Client: A methionine sits amid the site I want to bind on chloroplast elongation factor Ts from Cyanidium caldarium.

The target sequence is: MSNKSSKTSKVSIDLIKQLREKTGVSIKDCKEALRKHDGDIAKALREIQEQGSAIAQEKHNRITVHGRIASYIHINNRMGSLVEINCETDSAANSEEFAKLCQHIAMQIVACPEIKYVKFEDIPEEIKNHYIEVESQSKDLQDKPAQSKNKIIRGRIDKKLRRMCLLDQANIKDDKVTVNDLIKEKINKFKENIQINRFARFTIGEKI

My starting minibinder is: MSELEIAKEILYELKEEAKELKKEVKSEEAEESLDLFQYYIFMTFKAIKDGKSISEILEPLEDAIEMLKVLEEAIKKQQ

Structure prediction before any mutation:
């Protein structure tokens, strides 16, 4: 008597296929979500979408001790980059997909001459405070109420600071998403944390 | 029509061309050419977004057009 699971199995196969088509997640994950929600595809879909966001957030804190160094020298030989991108396993680090990601990011860095930091959280507080001080002295703010003035200042410095952050840059291959969105996509695909650790960008004649 | 408006229209056409040509890319040579084509499209977009002068906008735009020719030749070699 195998089976009460046979009647759910037949319906579950069609529902698993539909859910996989909508979500792109593994057959196992689709099956578990549908089983949990008694074949209710709308509830299973919602759970998978919520889990995807939670999985990306959970993996953010995982330690990454493997990775690749990648470089890009622009065709004019006047600009170049080096980047360290970390991941959790040696298997991921050696994959062709990870190598292509690293090459993409190395080229992205060359394309973005204003970047100095990987992410906003890497910006020293003293640099943030300098931008606040400079912006607070803007002449177009002198007659505004303090609350309105502070909101404008915060918006302006946030915009300027994010222009210096690699993760906030528009992706060179799809300007509708950021580099951070690309990294999140790859984390979800590899099922492990991926972090851009550091980079260097050189242009002929720049001062260190 | 101003030079800037003409540059924006050309940029739009190049972005659409990149989408279509990406479907035909198979070789490493074509992949590298597509990457450079997209790089110069992005630099043109960034120059416009940053309010650069018309000469600073046209420079990467001309490079993108040159890379389109290189990309098309690389795709032709795949056949």
């Amino acid at each position: 008597m195998s089976n009460k699971s046979s009647k759910t199995s037949k319906v579950s196969i069609d529902l698993i296929k539909q859910l996989r088509e909508k979500t792109g997640v593994s057959i196992k994950d689709c099956k578990e979500a549908l089983r949990k929600h008694d074949g209710d595809i709308a509830k299973a879909l919602r759970e998978i979408q919520e889990q995807g966001s939670a999985i990306a957030q959970e993996k953010h804190n995982r330690i990454t001790v493997h990775g690749r160094i990648a470089s890009y020298i622009h065709i004019n030989n006047r600009m170049g980059s080096l980047v360290e991108i970390n991941c959790e396993t040696d298997s991921a680090a050696n994959s062709e997909e990870f190598a292509k990601l690293c090459q993409h990011i190395a080229m992205q860095i060359v394309a973005c001459p204003e970047i100095k930091y990987v992410k906003f959280e890497d910006i020293p507080e003293e640099i943030k405070n300098h931008y606040i001080e400079v912006e607070s002295q803007s002449k177009d703010l002198q007659d505004k109420p303090a609350q309105s003035k502070n909101k404008i200042i915060r918006g302006r410095i946030d915009k300027k600071l994010r222009r210096m952050c690699l993760l906030d840059q528009a992706n060179i291959k799809d300007d509708k998403v950021t580099v951070n969105d690309l990294i999140k996509e790859k984390i979800n695909k590899f099922k492990e944390n991926i972090q851009i650790n550091r980079f260097a960008r050189f242009t002929i004649g720049e001062k260190i | 029509m101003s030079e800037l408006e003409i540059a924006k229209e050309i940029l739009y056409e190049l972005k659409e061309e990149a989408k279509e040509l990406k479907k035909e890319v198979k070789s490493e040579e074509a992949e590298e050419s597509l990457d450079l084509f997209q790089y110069y499209i992005f630099m043109t977009f960034k120059a416009i977004k940053d309010g650069k002068s018309i000469s600073e906008i046209l420079e990467p735009l001309e490079d993108a057009i040159e890379m389109l020719k290189v990309l098309e030749e690389a795709i032709k070699k795949q056949q």

Consultant: Everything I say about structures and binding comes from computed predictions, not measurements. Substitutions are always in the binder, and the partners they touch belong to the target.

Client: Round one tries D to G at position 35 and Y to N at position 39.

Consultant: Both lie in helix 2, where D35 touches M107 and pairs with K173, and Y39 rests against H74, M107 and A111. The result is a far poorer predicted binder, with no reliable placement. Lost ring packing, a lost salt bridge and glycine's flexibility could all contribute.

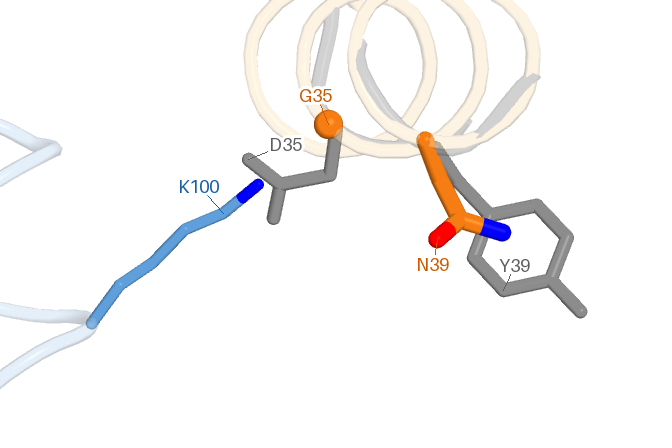
D to G at position 35 and Y to N at position 39 near target K100, old binder overlaid on the new pose, with old side chains gray, new orange and target residues blue. Dashes in these pictures mark polar contacts in a single prediction; some don't hold up in repeat predictions, and the text doesn't count them.

Client: What about Y to T at position 39 and M to Y at position 43?

Consultant: M43 shares target A111 with Y39. This is expected to be a much weaker binder, and its position is uncertain. Threonine may be too short, or tyrosine too bulky.

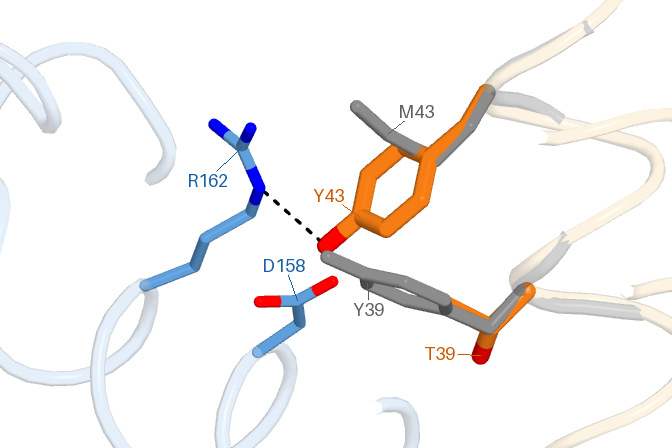
Y to T at position 39 and M to Y at position 43, binders overlaid, with target D158 and R162.

Client: And F to R at position 42 with F to Y at position 45?

Consultant: F42 nestles among A111, C112, A170 and I172, while F45 grazes D175. Predicted binding is far poorer, with no dependable arrangement. That largely nonpolar patch probably resists a charge.

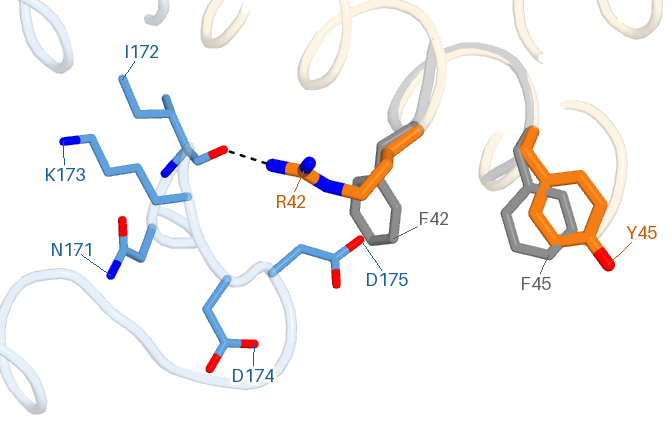
F to R at position 42 and F to Y at position 45, binders overlaid, with target N171 through D175.

Client: Y to F at position 39 and M to L at position 43?

Consultant: Both old residues touch A111, and Y39 also meets H74 and M107. This is a far better predicted binder and becomes the parent sequence. F39 adds V110, and L43 keeps A111. Dropping the hydroxyl may suit this greasy surface, though either substitution could be responsible.

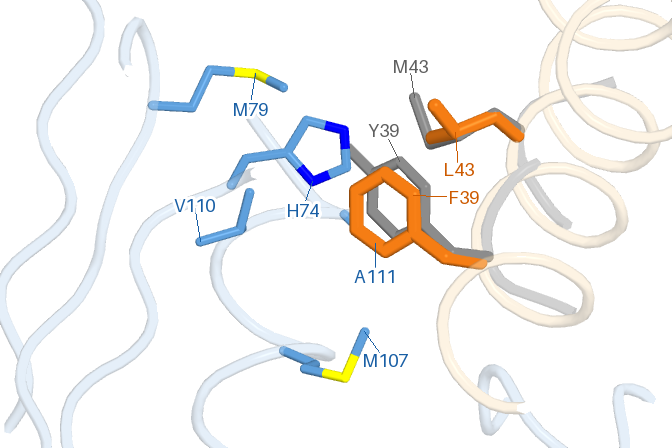
Y to F at position 39 and M to L at position 43, with target H74, M107, V110 and A111.

Client: Y to E at position 40 and F to N at position 45?

Consultant: Y40 leans on and hydrogen-bonds to H74, and F45 now lies against D175. Predicted binding is about unchanged, so the parent sequence stays. E40 keeps the hydrogen bond while N45 only brushes D175, suggesting neither ring is essential.

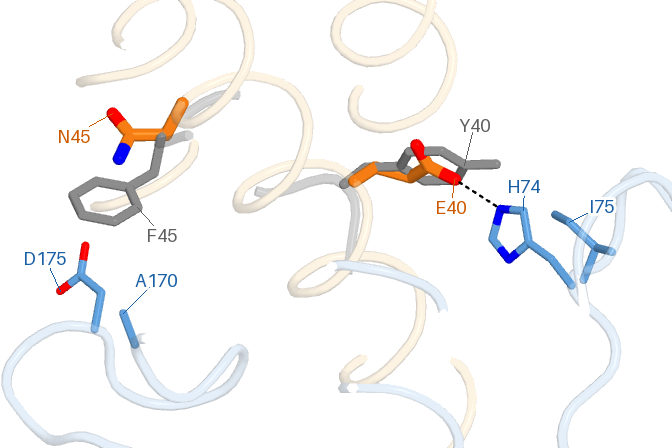
Y to E at position 40 and F to N at position 45, with target H74 and D175.

Client: K to N at position 15 and F to H at position 39?

Consultant: K15, in helix 1, forms a salt bridge with D175, and F39 covers the M107 patch. The variant is a poorer predicted binder. It docks differently, with H39 against D158 and K159 and N15 lacking a steady partner. A polar ring may hold the original patch less well.

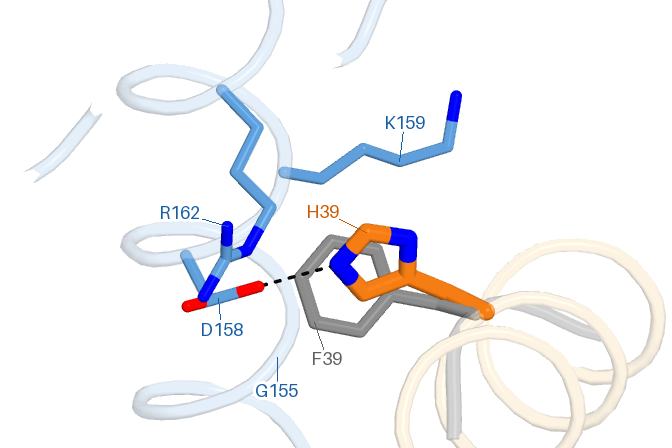
F to H at position 39, binders overlaid, with target D158 and K159.

Client: Round seven has F to Y at position 39 and K to R at position 46.

Consultant: F39 occupies the M107 patch, and K46 pairs with E114. A much weaker binder is expected. Y39 keeps the same partners, but R46 loses the salt bridge, hydrogen-bonds to Q169 and lies near R163, where repulsion may hurt.

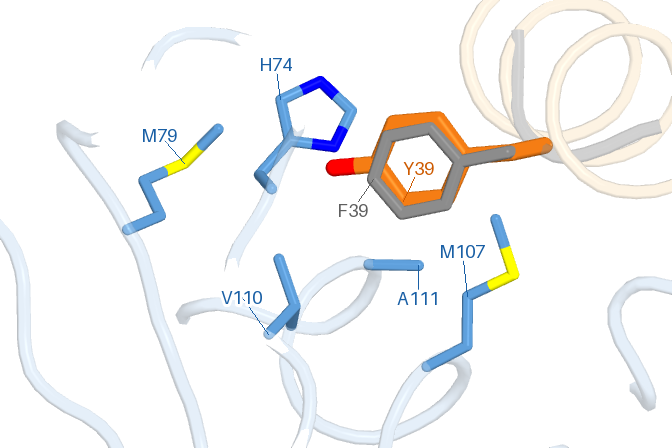
F to Y at position 39, with target H74, M107 and V110.

Client: Y to H at position 40 and F to R at position 45?

Consultant: Y40 bonds to H74, and F45 contacts D175. This pair gives a poorer predicted binder. R45 gains a salt bridge with D175, but H40 loses the hydrogen bond, which may matter more.

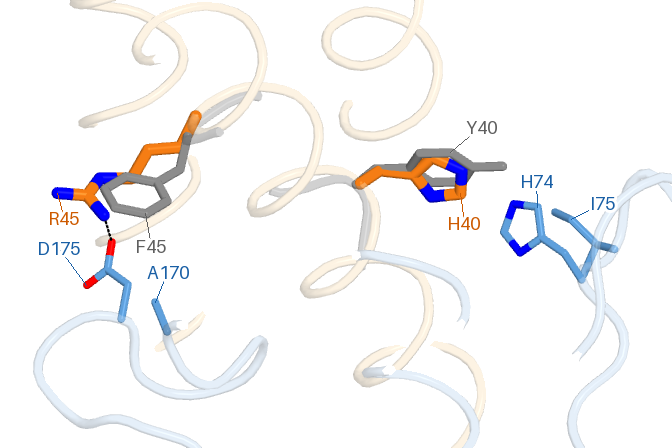
Y to H at position 40 and F to R at position 45, with target H74 and D175.

Client: F to L at position 39 and K to N at position 46?

Consultant: These replace the ring against M107 and the charge paired with E114. The design is a far poorer predicted binder and cannot be placed reliably. Reduced packing and the missing salt bridge are both plausible causes.

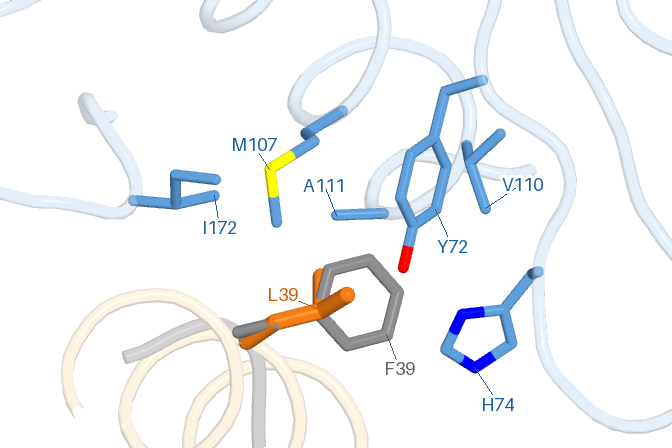
F to L at position 39, with target Y72, H74 and M107.

Client: F to Y at both positions 39 and 45?

Consultant: The rings touch the M107 patch and D175, respectively. Binding is expected to be weaker. Both tyrosines keep those partners, but binder Y40 and L43 lose packing against H74 and A111, so the hydroxyls may disturb the fit nearby.

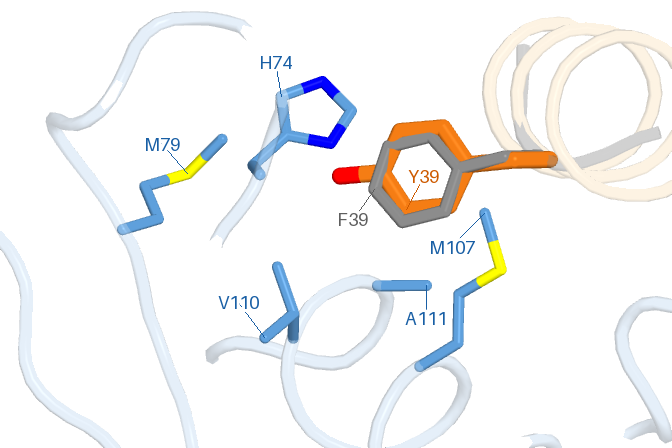
F to Y at position 39, with target H74, M107 and A111.

Client: Q to Y at position 38 and F to Y at position 39?

Consultant: Q38 rests on K173, and F39 on the M107 patch. This is a comparable predicted binder and is not kept. Both positions retain their partners. Binder K22 gains a salt bridge to target E21 as K46 loses its own, so gains and losses may cancel.

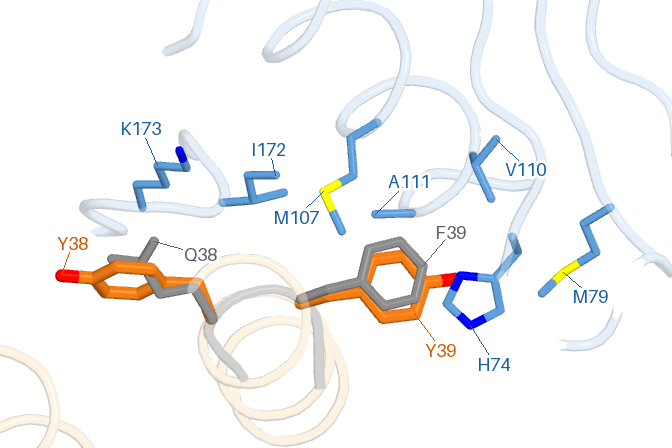
Q to Y at position 38 and F to Y at position 39, with target K173 and M107.

Client: L to E at position 43 and F to W at position 45?

Consultant: L43 covers A111, and F45 meets D175. This is probably a poorer predicted binder. W45 adds A170, but E43 scarcely reaches A111, whose methyl group is likely a poor neighbor for a carboxylate.

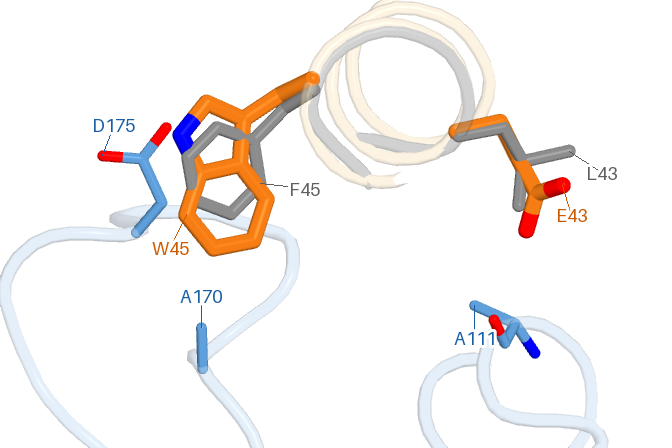
L to E at position 43 and F to W at position 45, with target A111, A170 and D175.

Client: F to H at position 42 and F to N at position 45?

Consultant: F42 spans A111, C112 and A170 through I172, with F45 against D175. Expect a weaker binder. H42 keeps only A170 and I172, and N45 skims D175. Since round five tolerates N45, the smaller, polar ring is the likelier cause.

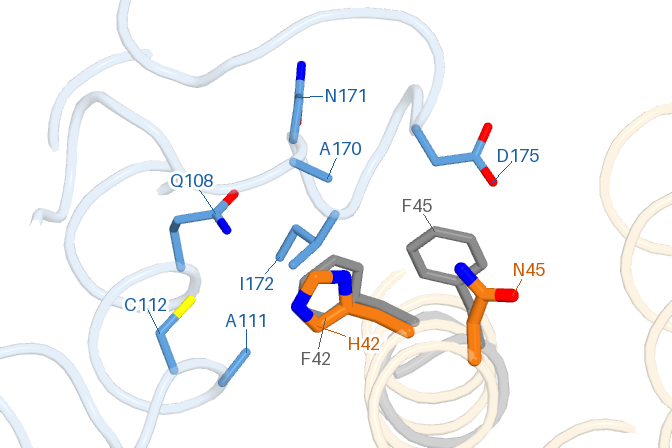
F to H at position 42 and F to N at position 45, with target A111, A170, I172 and D175.

Client: Y to H at position 40 and F to N at position 45?

Consultant: The old partners are again H74 and D175. The outcome is a poorer predicted binder, with both contacts faint. Only position 40 differs from round five, which points to the missing hydrogen bond to H74.

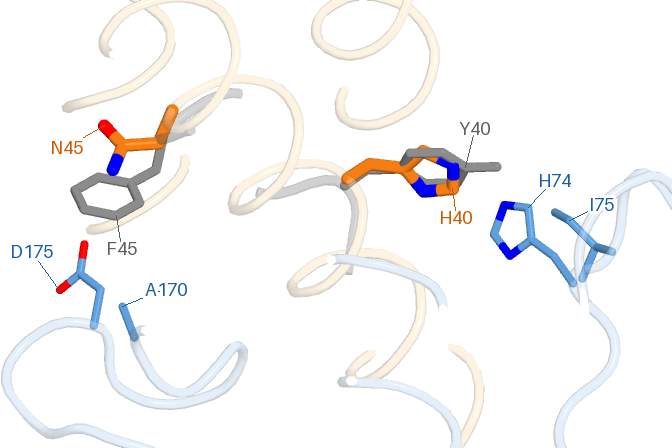
Y to H at position 40 and F to N at position 45, with target H74 and D175.

Client: Q to E at position 38 and F to I at position 42?

Consultant: Q38 touches K173, and F42 fills the patch around I172. Predicted binding is far poorer, with no trustworthy pose. Branched isoleucine may be unable to replace a broad ring, although E38 could contribute.

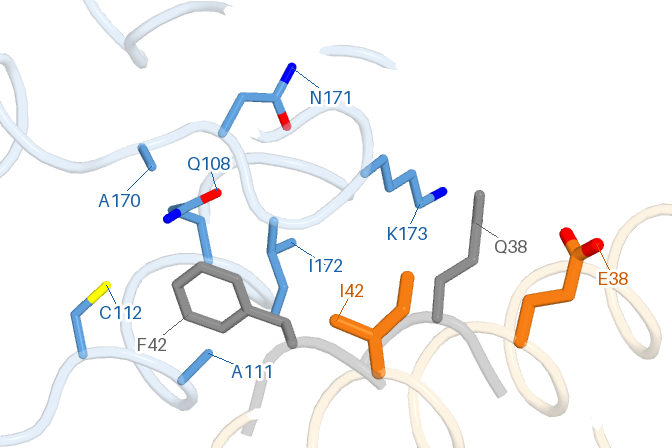
Q to E at position 38 and F to I at position 42, with target A111, I172 and K173.

Client: F to W at position 45 and E to Y at position 66?

Consultant: F45 lies against D175, while E66, in helix 3, has no steady partner. This better predicted binder becomes the parent sequence. W45 reaches A170 as well as D175, and Y66 makes no lasting contact. The larger ring is a plausible cause, but is not tested alone.

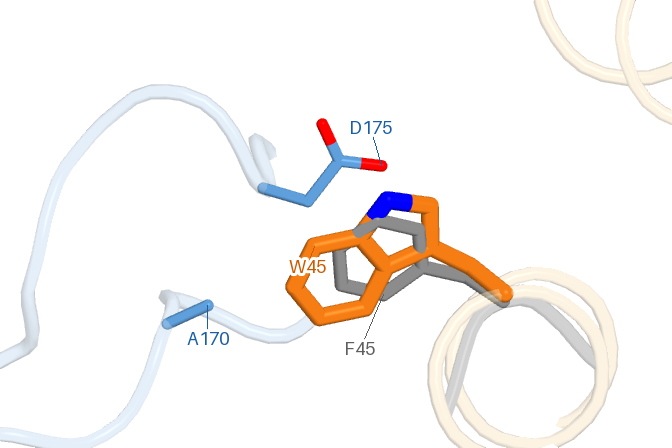
F to W at position 45, with target A170 and D175.

Client: F to I at position 39 and D to Y at position 50?

Consultant: F39 touches H74, M107, V110 and A111, and D50 pairs with R163 near E114. This is expected to be a weaker binder. I39 reaches only Y72 and M107, while Y50 rests on R163 without the salt bridge. Either loss could matter.

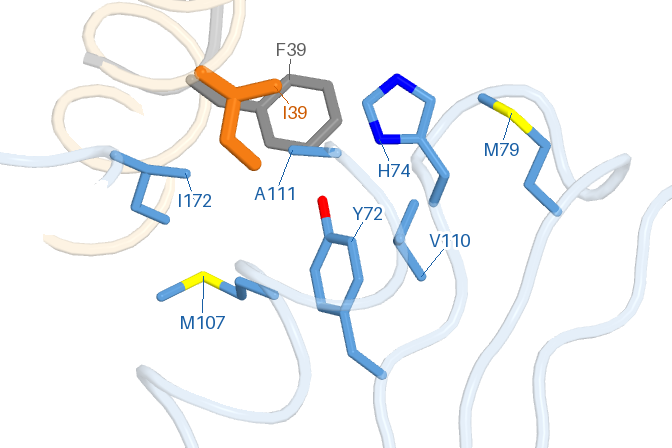
F to I at position 39, with target Y72, H74 and M107.

Client: I to K at position 6 and M to F at position 67?

Consultant: Neither I6 in helix 1 nor M67 in helix 3 steadily touches the target. The pair makes a better predicted binder and is kept. F67 settles against I75, perhaps extending the nonpolar interface. K6 has no steady partner, so contacts cannot explain any part it plays.

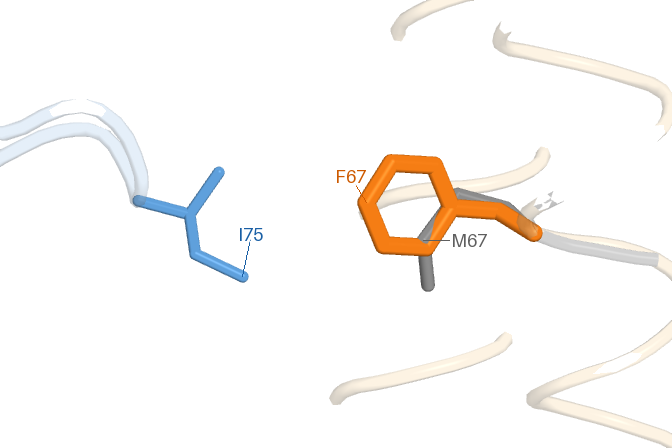
M to F at position 67, with target I75.

Client: Which design is best overall?

Consultant: That one, a far better predicted binder than the start, carrying K6, F39, L43, W45, Y66 and F67.

Its sequence is: MSELEKAKEILYELKEEAKELKKEVKSEEAEESLDLFQFYIFLTWKAIKDGKSISEILEPLEDAIYFLKVLEEAIKKQQ

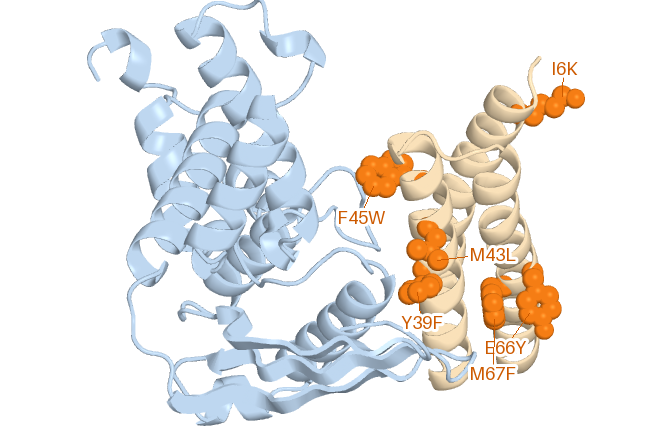
The final complex, with the target pale blue, the binder pale orange and side chains that differ from the start as orange spheres.

Client: So what does this target want?

Consultant: The predictions favor a nonpolar face on binder helix 2, with phenylalanine at 39 against M107 and V110, phenylalanine at 42 between A111 and I172, and leucine at 43 over A111. Around it, they favor a hydrogen bond from tyrosine or glutamate at 40 to H74, tryptophan at 45 reaching A170, and phenylalanine at 67 on I75. Binder K15, D35, K46 and D50 supply salt bridges to D175, K173, E114 and R163.

Because the substitutions come in pairs, most individual preferences are inferences. With that caution, the predictions favor avoiding smaller side chains at 39, polar or branched ones at 42, histidine at 40, replacement of K46 and, less certainly, a negative charge at 43.